Side-chain changes in a minibinder against a putative pterin-4-alpha-carbinolamine dehydratase

The target was a putative bacterial pterin-4-alpha-carbinolamine dehydratase, with this sequence: MELISFHNIQNFLIELPGWKFENKCLVKEFKFNDYMAGITFVNRLAEQAEGENHHPDLEIGWCRVLVSCTSHDLGGVTDKDVMLAKIAEELF

The starting design was a minibinder of 93 residues: GMEEVLERFEEFFREVERGDLEASPEAIYEFLAEAKFMAVFGGAPIEFLDRYAARQRRLRKAGERGASVERLLELAREIEELVREEAEEERRR

Computed backbone of the complex, before any changes:
């Protein structure tokens, strides 16, 4: 597991619609038709994160979830963060 | 696709068998993460990824509770079987 360069992050962002790279994090806000759809999304993403022992930061609002992926120990985005972002897209 | 992921599993077990890789819990965890990355970007369906994650979590929990490396490798073989099944499904498409 190692940091991904800025150039390579931009390449991954092509496959991650609506995601932004800011403040060393991959970030996207997901919107849902009802509140429980957001909670279900969070629970499924959490199961994936537990398998990796690598977790996103999550902010849950009314029918929306803000997902932030970074590797705090390395101070930036790694392949595990990109994988979690892609999985979040597949779950949504 | 999934055939590439299956080949990576077969290579991993050969590396362990040959002694080219010392199998530790951490080495097994890192391999499973690498294989999952390949599956995710190889287009694996989310239903497969859910099953992979559930097995991955079970394996990690066993390791945290002190299961032997031999036991962890057995659990990794079970994950390889999920991959084999998905590779067969992919081929049928």
């Amino acid at each position: 597991m190692e940091l991904i360069s800025f150039h390579n992050i931009q390449n991954f962002l092509i496959e991650l619609p609506g995601w932004k790279f800011e403040n060393k994090c991959l970030v996207k806000e997901f919107k849902f038709n009802d509140y429980m759809a957001g909670i279900t999304f969070v629970n499924r993403l959490a199961e994936q994160a537990e398998g990796e022992n690598h977790h996103p930061d999550l902010e849950i609002g009314w029918c929306r979830v803000l997902v932030s992926c970074t590797s705090h120990d390395l101070g930036g985005v790694t392949d595990k963060d990109v994988m979690l972002a892609k999985i979040a897209e597949e779950l949504f | 696709g999934m055939e590439e992921v299956l080949e990576r599993f077969e290579e991993f077990f050969r590396e362990v068998e040959r002694g080219d890789l010392e199998a530790s819990p951490e080495a097994i965890y890192e391999f499973l993460a690498e294989a999952k990355f390949m599956a995710v970007f190889g287009g694996a369906p989310i239903e497969f990824l859910d099953r992979y994650a559930a097995r991955q979590r079970r394996l990690r929990k066993a390791g945290e509770r002190g299961a032997s490396v031999e036991r962890l490798l057995e659990l990794a073989r079970e994950i390889e079987e999920l991959v084999r099944e998905e590779a067969e499904e992919e081929r049928r498409r």

All structures and binding outcomes here were computed predictions, not measurements.

The first mutant, carrying R57->Y, was predicted to outbind the starting design. On the binder's third helix, R57 had formed a salt bridge with target E47 and rested against target E50. Tyrosine gave up the bridge but stayed against E50. Meanwhile binder R60 gained a hydrogen bond to the backbone of target E50 and no longer sat near the like charge of target K80, which may have outweighed the lost bridge. Y57 was carried forward.

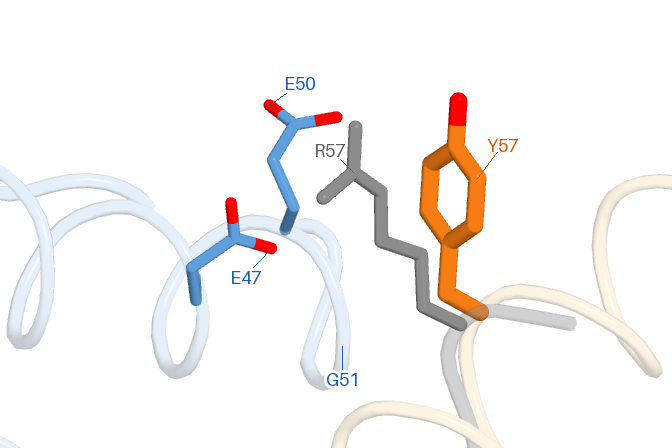
R57->Y is shown with the old side chain in gray, the new one in orange, and target E47, E50 and G51 in blue. Only one of the repeated predictions is pictured each time, with dashes for its possible hydrogen bonds; some don't hold up in repeat predictions, and the text doesn't count them.

Relative to the best design so far, the mutant with A33->I and I46->N probably bound far worse, according to the prediction. Binder A33, on the second helix, had only grazed target E52, K80 and M83, while I46, on the third, had leaned on target L91. The mutant could not be placed reliably. Putting a polar amide beside leucine was one plausible cost, but crowding by the branched isoleucine could also have contributed.

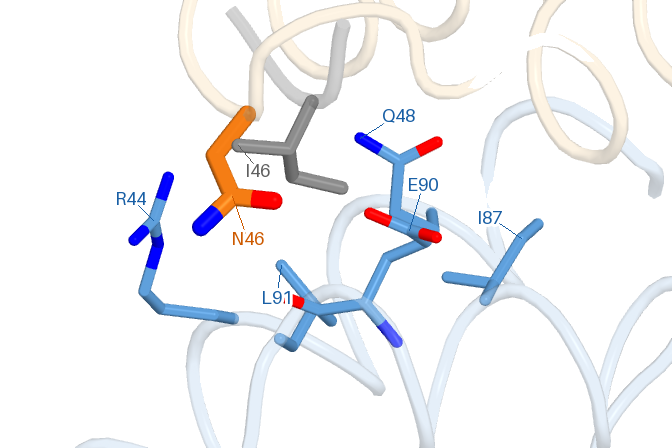
I46->N is shown with target R44, Q48, I87, E90 and L91.

Summed up briefly, the prediction for F37->R with L49->K was far worse binding. On the second helix, binder F37 had nestled against target F12, D79 and M83, and on the third, L49 had made a backbone hydrogen bond to target Q48. No dependable complex emerged. Both mutations traded a hydrophobic side chain for a positive charge, and their effects could not be separated.

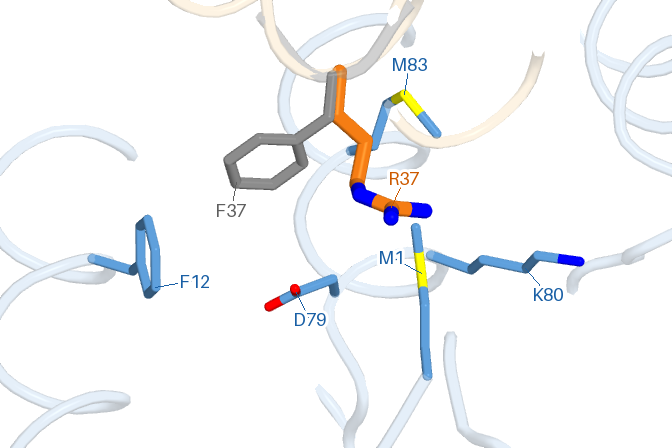
F37->R is laid onto the earlier design's pose, near target F12, D79, K80 and M83.

For K36->V with Q56->H, the computed call was that binding went sharply down. Binder K36, on the second helix, had hydrogen-bonded to target Q48, formed a salt bridge with E52 and lain against M83. The short, uncharged valine merely touched E52. On the third helix, histidine preserved the hydrogen bond from Q56 to target E52 and added one to the backbone of target G51. Binder F37 also lost target F12. The missing lysine seemed the likelier cause, though it was not tested alone.

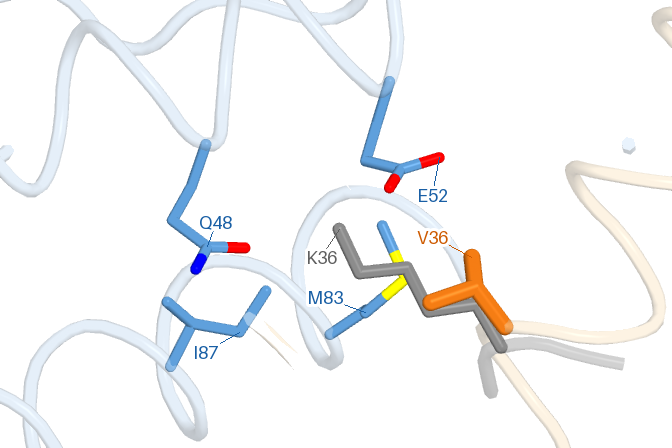
K36->V is shown with target Q48, E52, M83 and I87.

The model suggested that F37->D left affinity for the target far lower than before. This mutation came alone, so the loss belonged to position 37. The ring that had met target F12, D79 and M83 was gone, and the binder's placement became uncertain. Aspartate offers little nonpolar surface, and its charge was presumably unwelcome beside target D79.

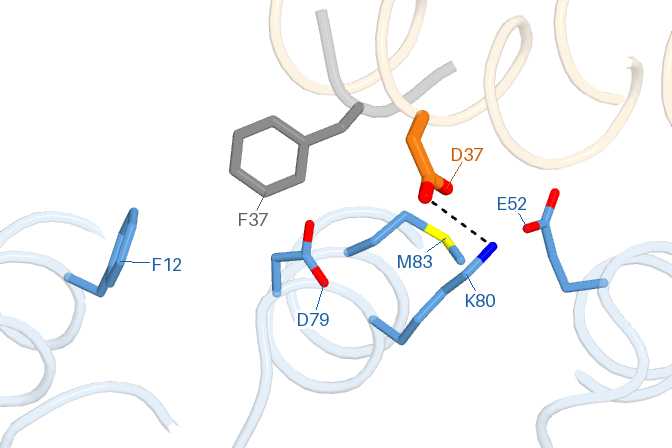
F37->D is shown with target F12, D79, K80 and M83.

When F37->L and Q56->Y were applied, the hold on the target was expected to weaken greatly. Leucine still met target D79 and M83 but fell short of F12. Tyrosine lay against target G51 and E52 without glutamine's hydrogen bond. New contacts elsewhere, from binder K36, F41 and I46 to the target's Q48 backbone, M83 and E90 respectively, did not compensate. The shorter reach, the lost hydrogen bond or both may have mattered.

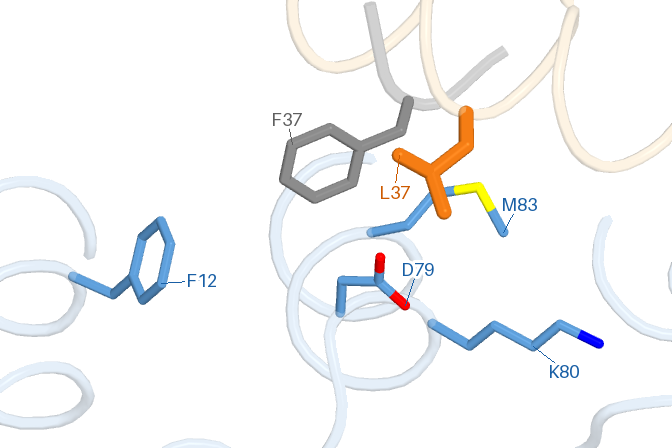
F37->L is shown with target F12, D79, K80 and M83.

The binder with A33->F and F41->N, both on the second helix, was predicted to outbind the best design so far. Where alanine had hardly reached the target, F33 spread across its M1, D79, K80 and M83. Binder F41 had touched target F12, V82 and K86, whereas asparagine hydrogen-bonded to K86, and binder F37 shifted from target F12 to V82. The added packing at 33 may have paid for the ring lost at 41, but neither mutation was isolated. Both were kept alongside Y57.

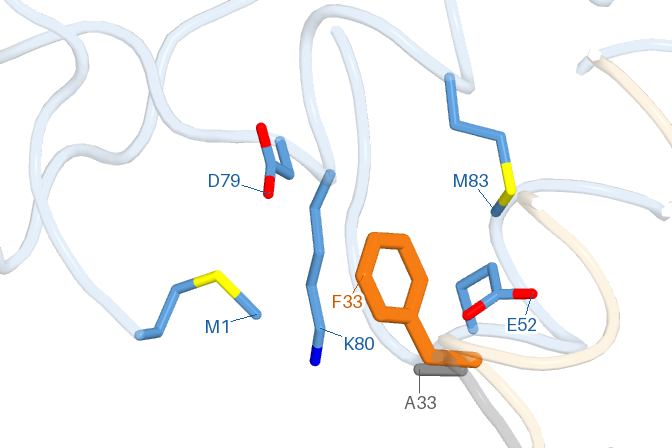
A33->F is shown with target M1, E52, D79, K80 and M83.

Against this updated design, K36->N with R60->H was predicted to bind far worse. Binder K36 had engaged target Q48, E52 and M83, while R60, on the third helix, had bonded to the backbone of target E50 and rested on N53. The mutant had no trustworthy bound structure. Both replacements were shorter and largely uncharged, so they may have been unable to make the same polar links.

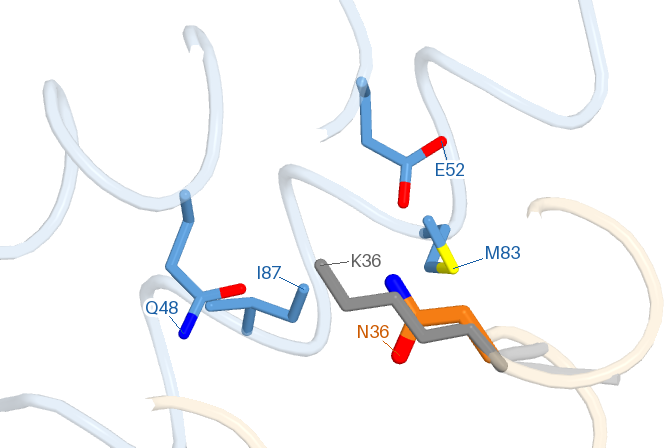
K36->N is laid onto the earlier design's pose, near target Q48, E52, M83 and I87.

In short, predicted binding for L49->Q with R60->K was far worse. The new contacts could not be read with any certainty. Binder L49 had bonded to target Q48 through the backbone, which glutamine could in principle also do, so that contact explained little. Lysine kept the charge at 60 but lacked arginine's broad guanidinium group, which may have fitted target E50 and N53 better.

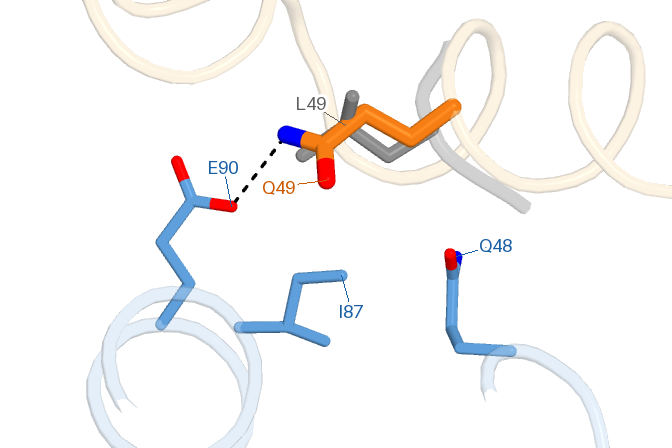
L49->Q is shown with target Q48, I87 and E90.

The call for I46->W with R60->T was that modelled binding fell steeply. Binder I46 had sat against target E90 and L91, with a backbone hydrogen bond to E90. The mutant found no convincing position on the target. Tryptophan may have been too bulky for that spot, or threonine too short to reach target E50 and N53.

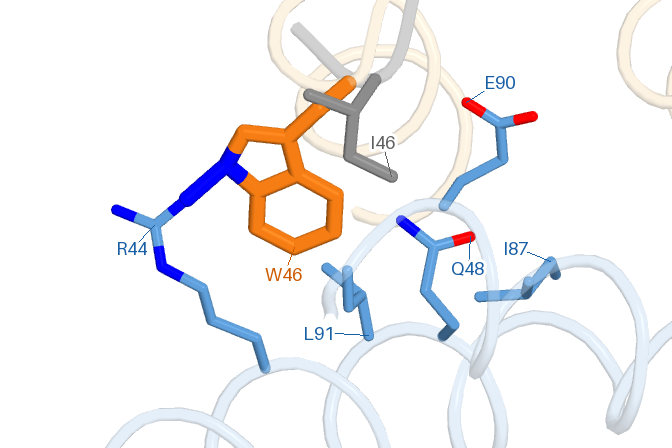
I46->W is shown with target R44, Q48, I87, E90 and L91.

According to the model, K36->Y with N41->F left affinity much lower than before. The mutations removed the lysine's salt bridge to target E52 and the asparagine's hydrogen bond to target K86, and no reliable arrangement was found. Since phenylalanine had occupied position 41 in earlier, well-placed designs, suspicion fell mainly on the large neutral ring at 36.

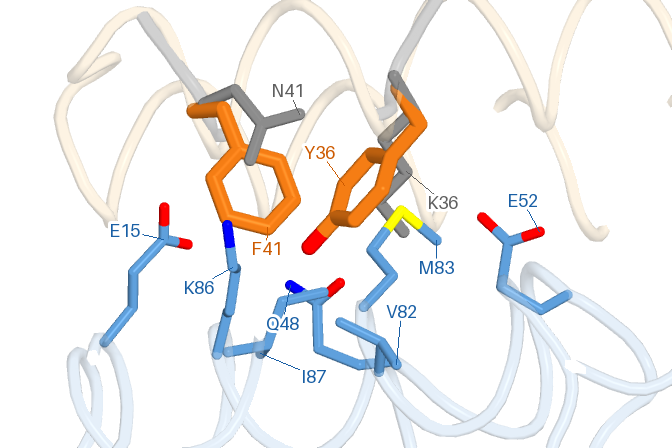
K36->Y and N41->F are laid onto the earlier design's pose, near target E15, Q48, E52, M83 and K86.

With M2->L and F33->S applied, binding was expected to persist about unchanged. Binder position 2, on the first helix, made no lasting contact with either side chain. Serine gave up the ring's packing against target M1, D79, K80 and M83 but hydrogen-bonded to target E52. A polar link could apparently stand in for bulk here. The best design so far kept M2 and F33.

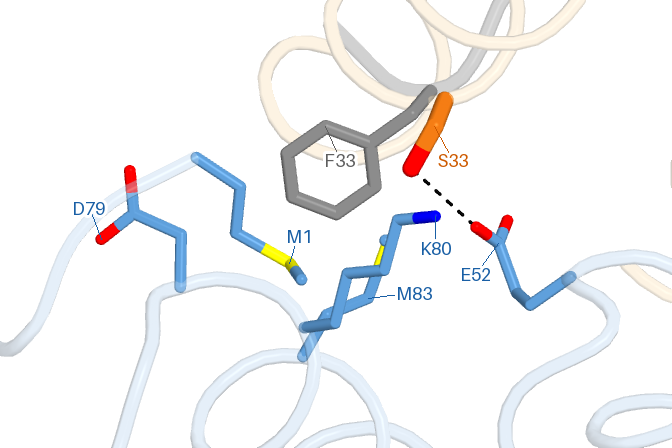
F33->S is shown with target M1, E52, D79, K80 and M83.

The binder with R60->M was predicted to underperform the best design so far by a wide margin. Methionine still lay against target N53, but the hydrogen bond to the backbone of target E50 disappeared. Arginine can donate such a bond and the methionine side chain cannot. This single mutation suggested that length alone was insufficient at 60, and that the charged, hydrogen-bonding tip mattered.

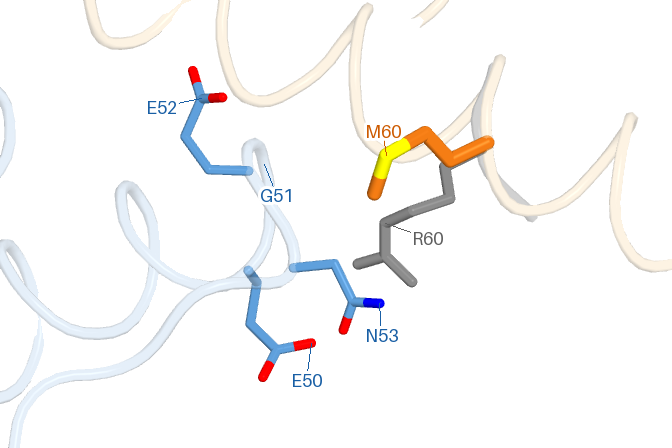
R60->M is shown with target E50, G51, E52 and N53.

Relative to the best design so far, E30->D with A44->S probably bound worse, as computed. Binder E30, on the second helix, had just brushed target M1, and the shorter aspartate made no stable contact. Position 44, in a binder loop, skimmed target E90 both before and after. Such marginal contacts did not explain the decline.

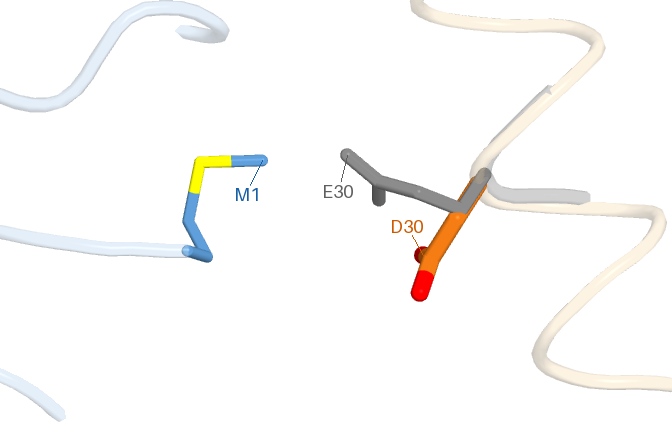
E30->D is shown with target M1.

The short verdict on F33->S with Q56->R was far worse predicted binding. The mutant's position on the target was unresolved. Because S33 had been tolerated alongside L2, arginine at 56 was the likelier cause. Although target E52 offered an opposite charge, the longer side chain may not have fitted where glutamine had lain against target G51 and bonded to E52.

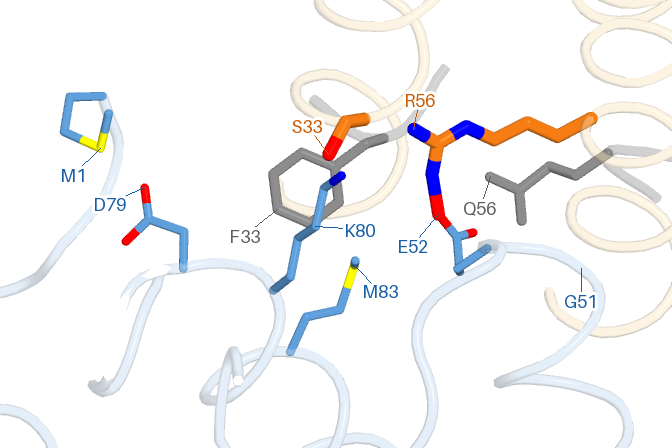
F33->S and Q56->R are shown with target M1, G51, E52, D79, K80 and M83.

For N41->F with G63->A, the call was that predicted binding went up. The restored ring exchanged a hydrogen bond to target K86 for packing against target F12, E15, V82 and K86, and binder F37 returned from target V82 to F12. Position 63, on the third helix, had no persistent contact either way, though alanine generally favors a helix more than glycine does. Broader packing and a steadier helix could each have helped. Both mutations were carried forward.

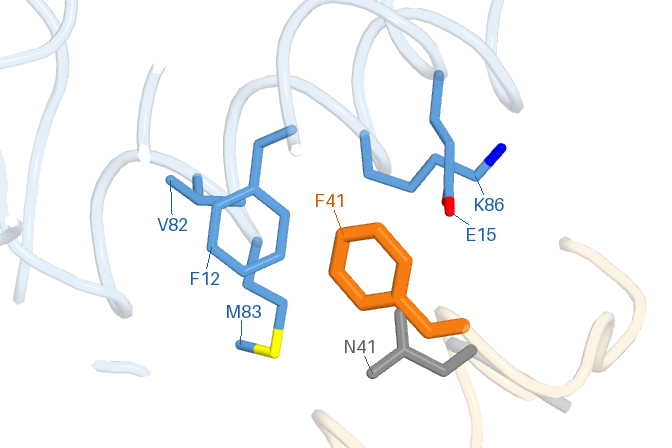
N41->F is shown with target F12, E15, V82, M83 and K86.

The model suggested that I46->L with Q56->F left affinity lower than before. Leucine met target E90 and L91 just as isoleucine had. Phenylalanine lay against target G51 and E52 but could not supply glutamine's hydrogen bond to E52. That loss echoed the earlier tyrosine at 56 and was a reasonable explanation, although the altered branching at 46 could not be excluded.

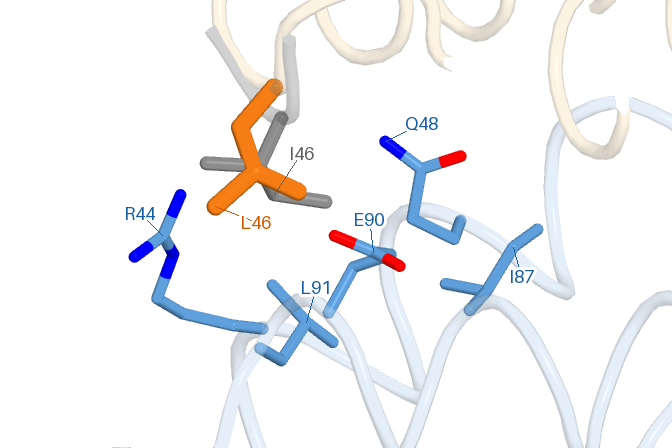
I46->L is shown with target R44, Q48, I87, E90 and L91.

When D50->Y and A53->Y were applied, binding was expected to weaken severely. On the third helix, binder D50 had formed a salt bridge with target R44 and a hydrogen bond with target Q48, and binder A53 had sat against that same glutamine. No credible complex was obtained. Two large rings a helical turn apart may have crowded Q48, and the charge pairing with R44 was no longer possible.

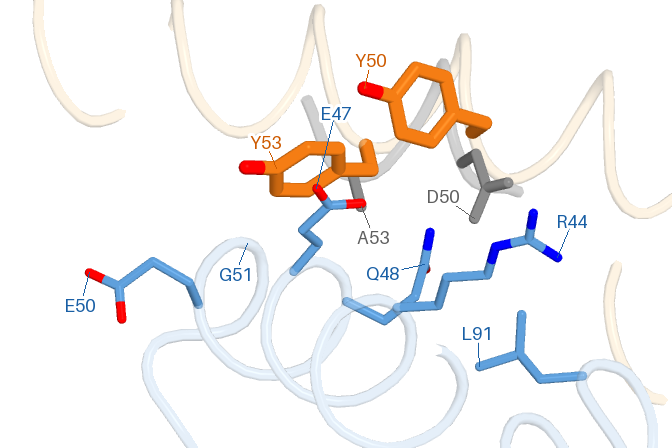
D50->Y and A53->Y are shown with target R44, E47, Q48, E50, G51 and L91.

The best design overall differed from the start by A33->F, R57->Y and G63->A, with phenylalanine back at 41. It was predicted to bind far better than the start, through a confidently modelled interface. Its sequence was: GMEEVLERFEEFFREVERGDLEASPEAIYEFLFEAKFMAVFGGAPIEFLDRYAARQYRLRKAAERGASVERLLELAREIEELVREEAEEERRR

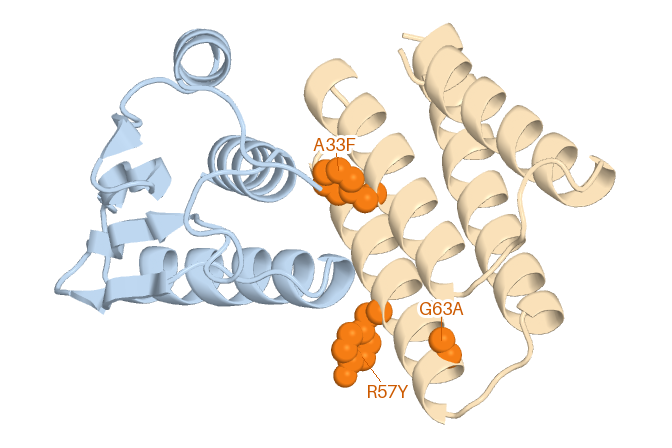
The whole final complex is shown with the target in pale blue, the binder in pale orange, and side chains that differ from the start as orange spheres.

The predictions favored a binder that met this target with two helices. The second helix supplied mostly nonpolar packing, with phenylalanines at 37 and 41 around target F12, and V40 against target M83, K86 and I87. It also supplied a long, positive lysine at 36 for target Q48 and E52. Position 33 appeared more forgiving, accepting either a packing phenylalanine or a hydrogen-bonding serine.

On the third helix, the favored design had a medium-sized hydrophobic I46 beside target L91, L49 bonded through the backbone to target Q48, an acidic D50 opposite target R44, and a small A53. Further along, it had Q56 bonding to target E52, Y57 against target E50, and R60 donating a hydrogen bond to that residue's backbone.

The clearest things to avoid, judging from single mutations, were aspartate at 37 and methionine at 60. Paired mutations argued less directly against replacing K36 or Q56, putting polar or very bulky side chains at 46, making 49 polar, or placing large rings at 50 and 53.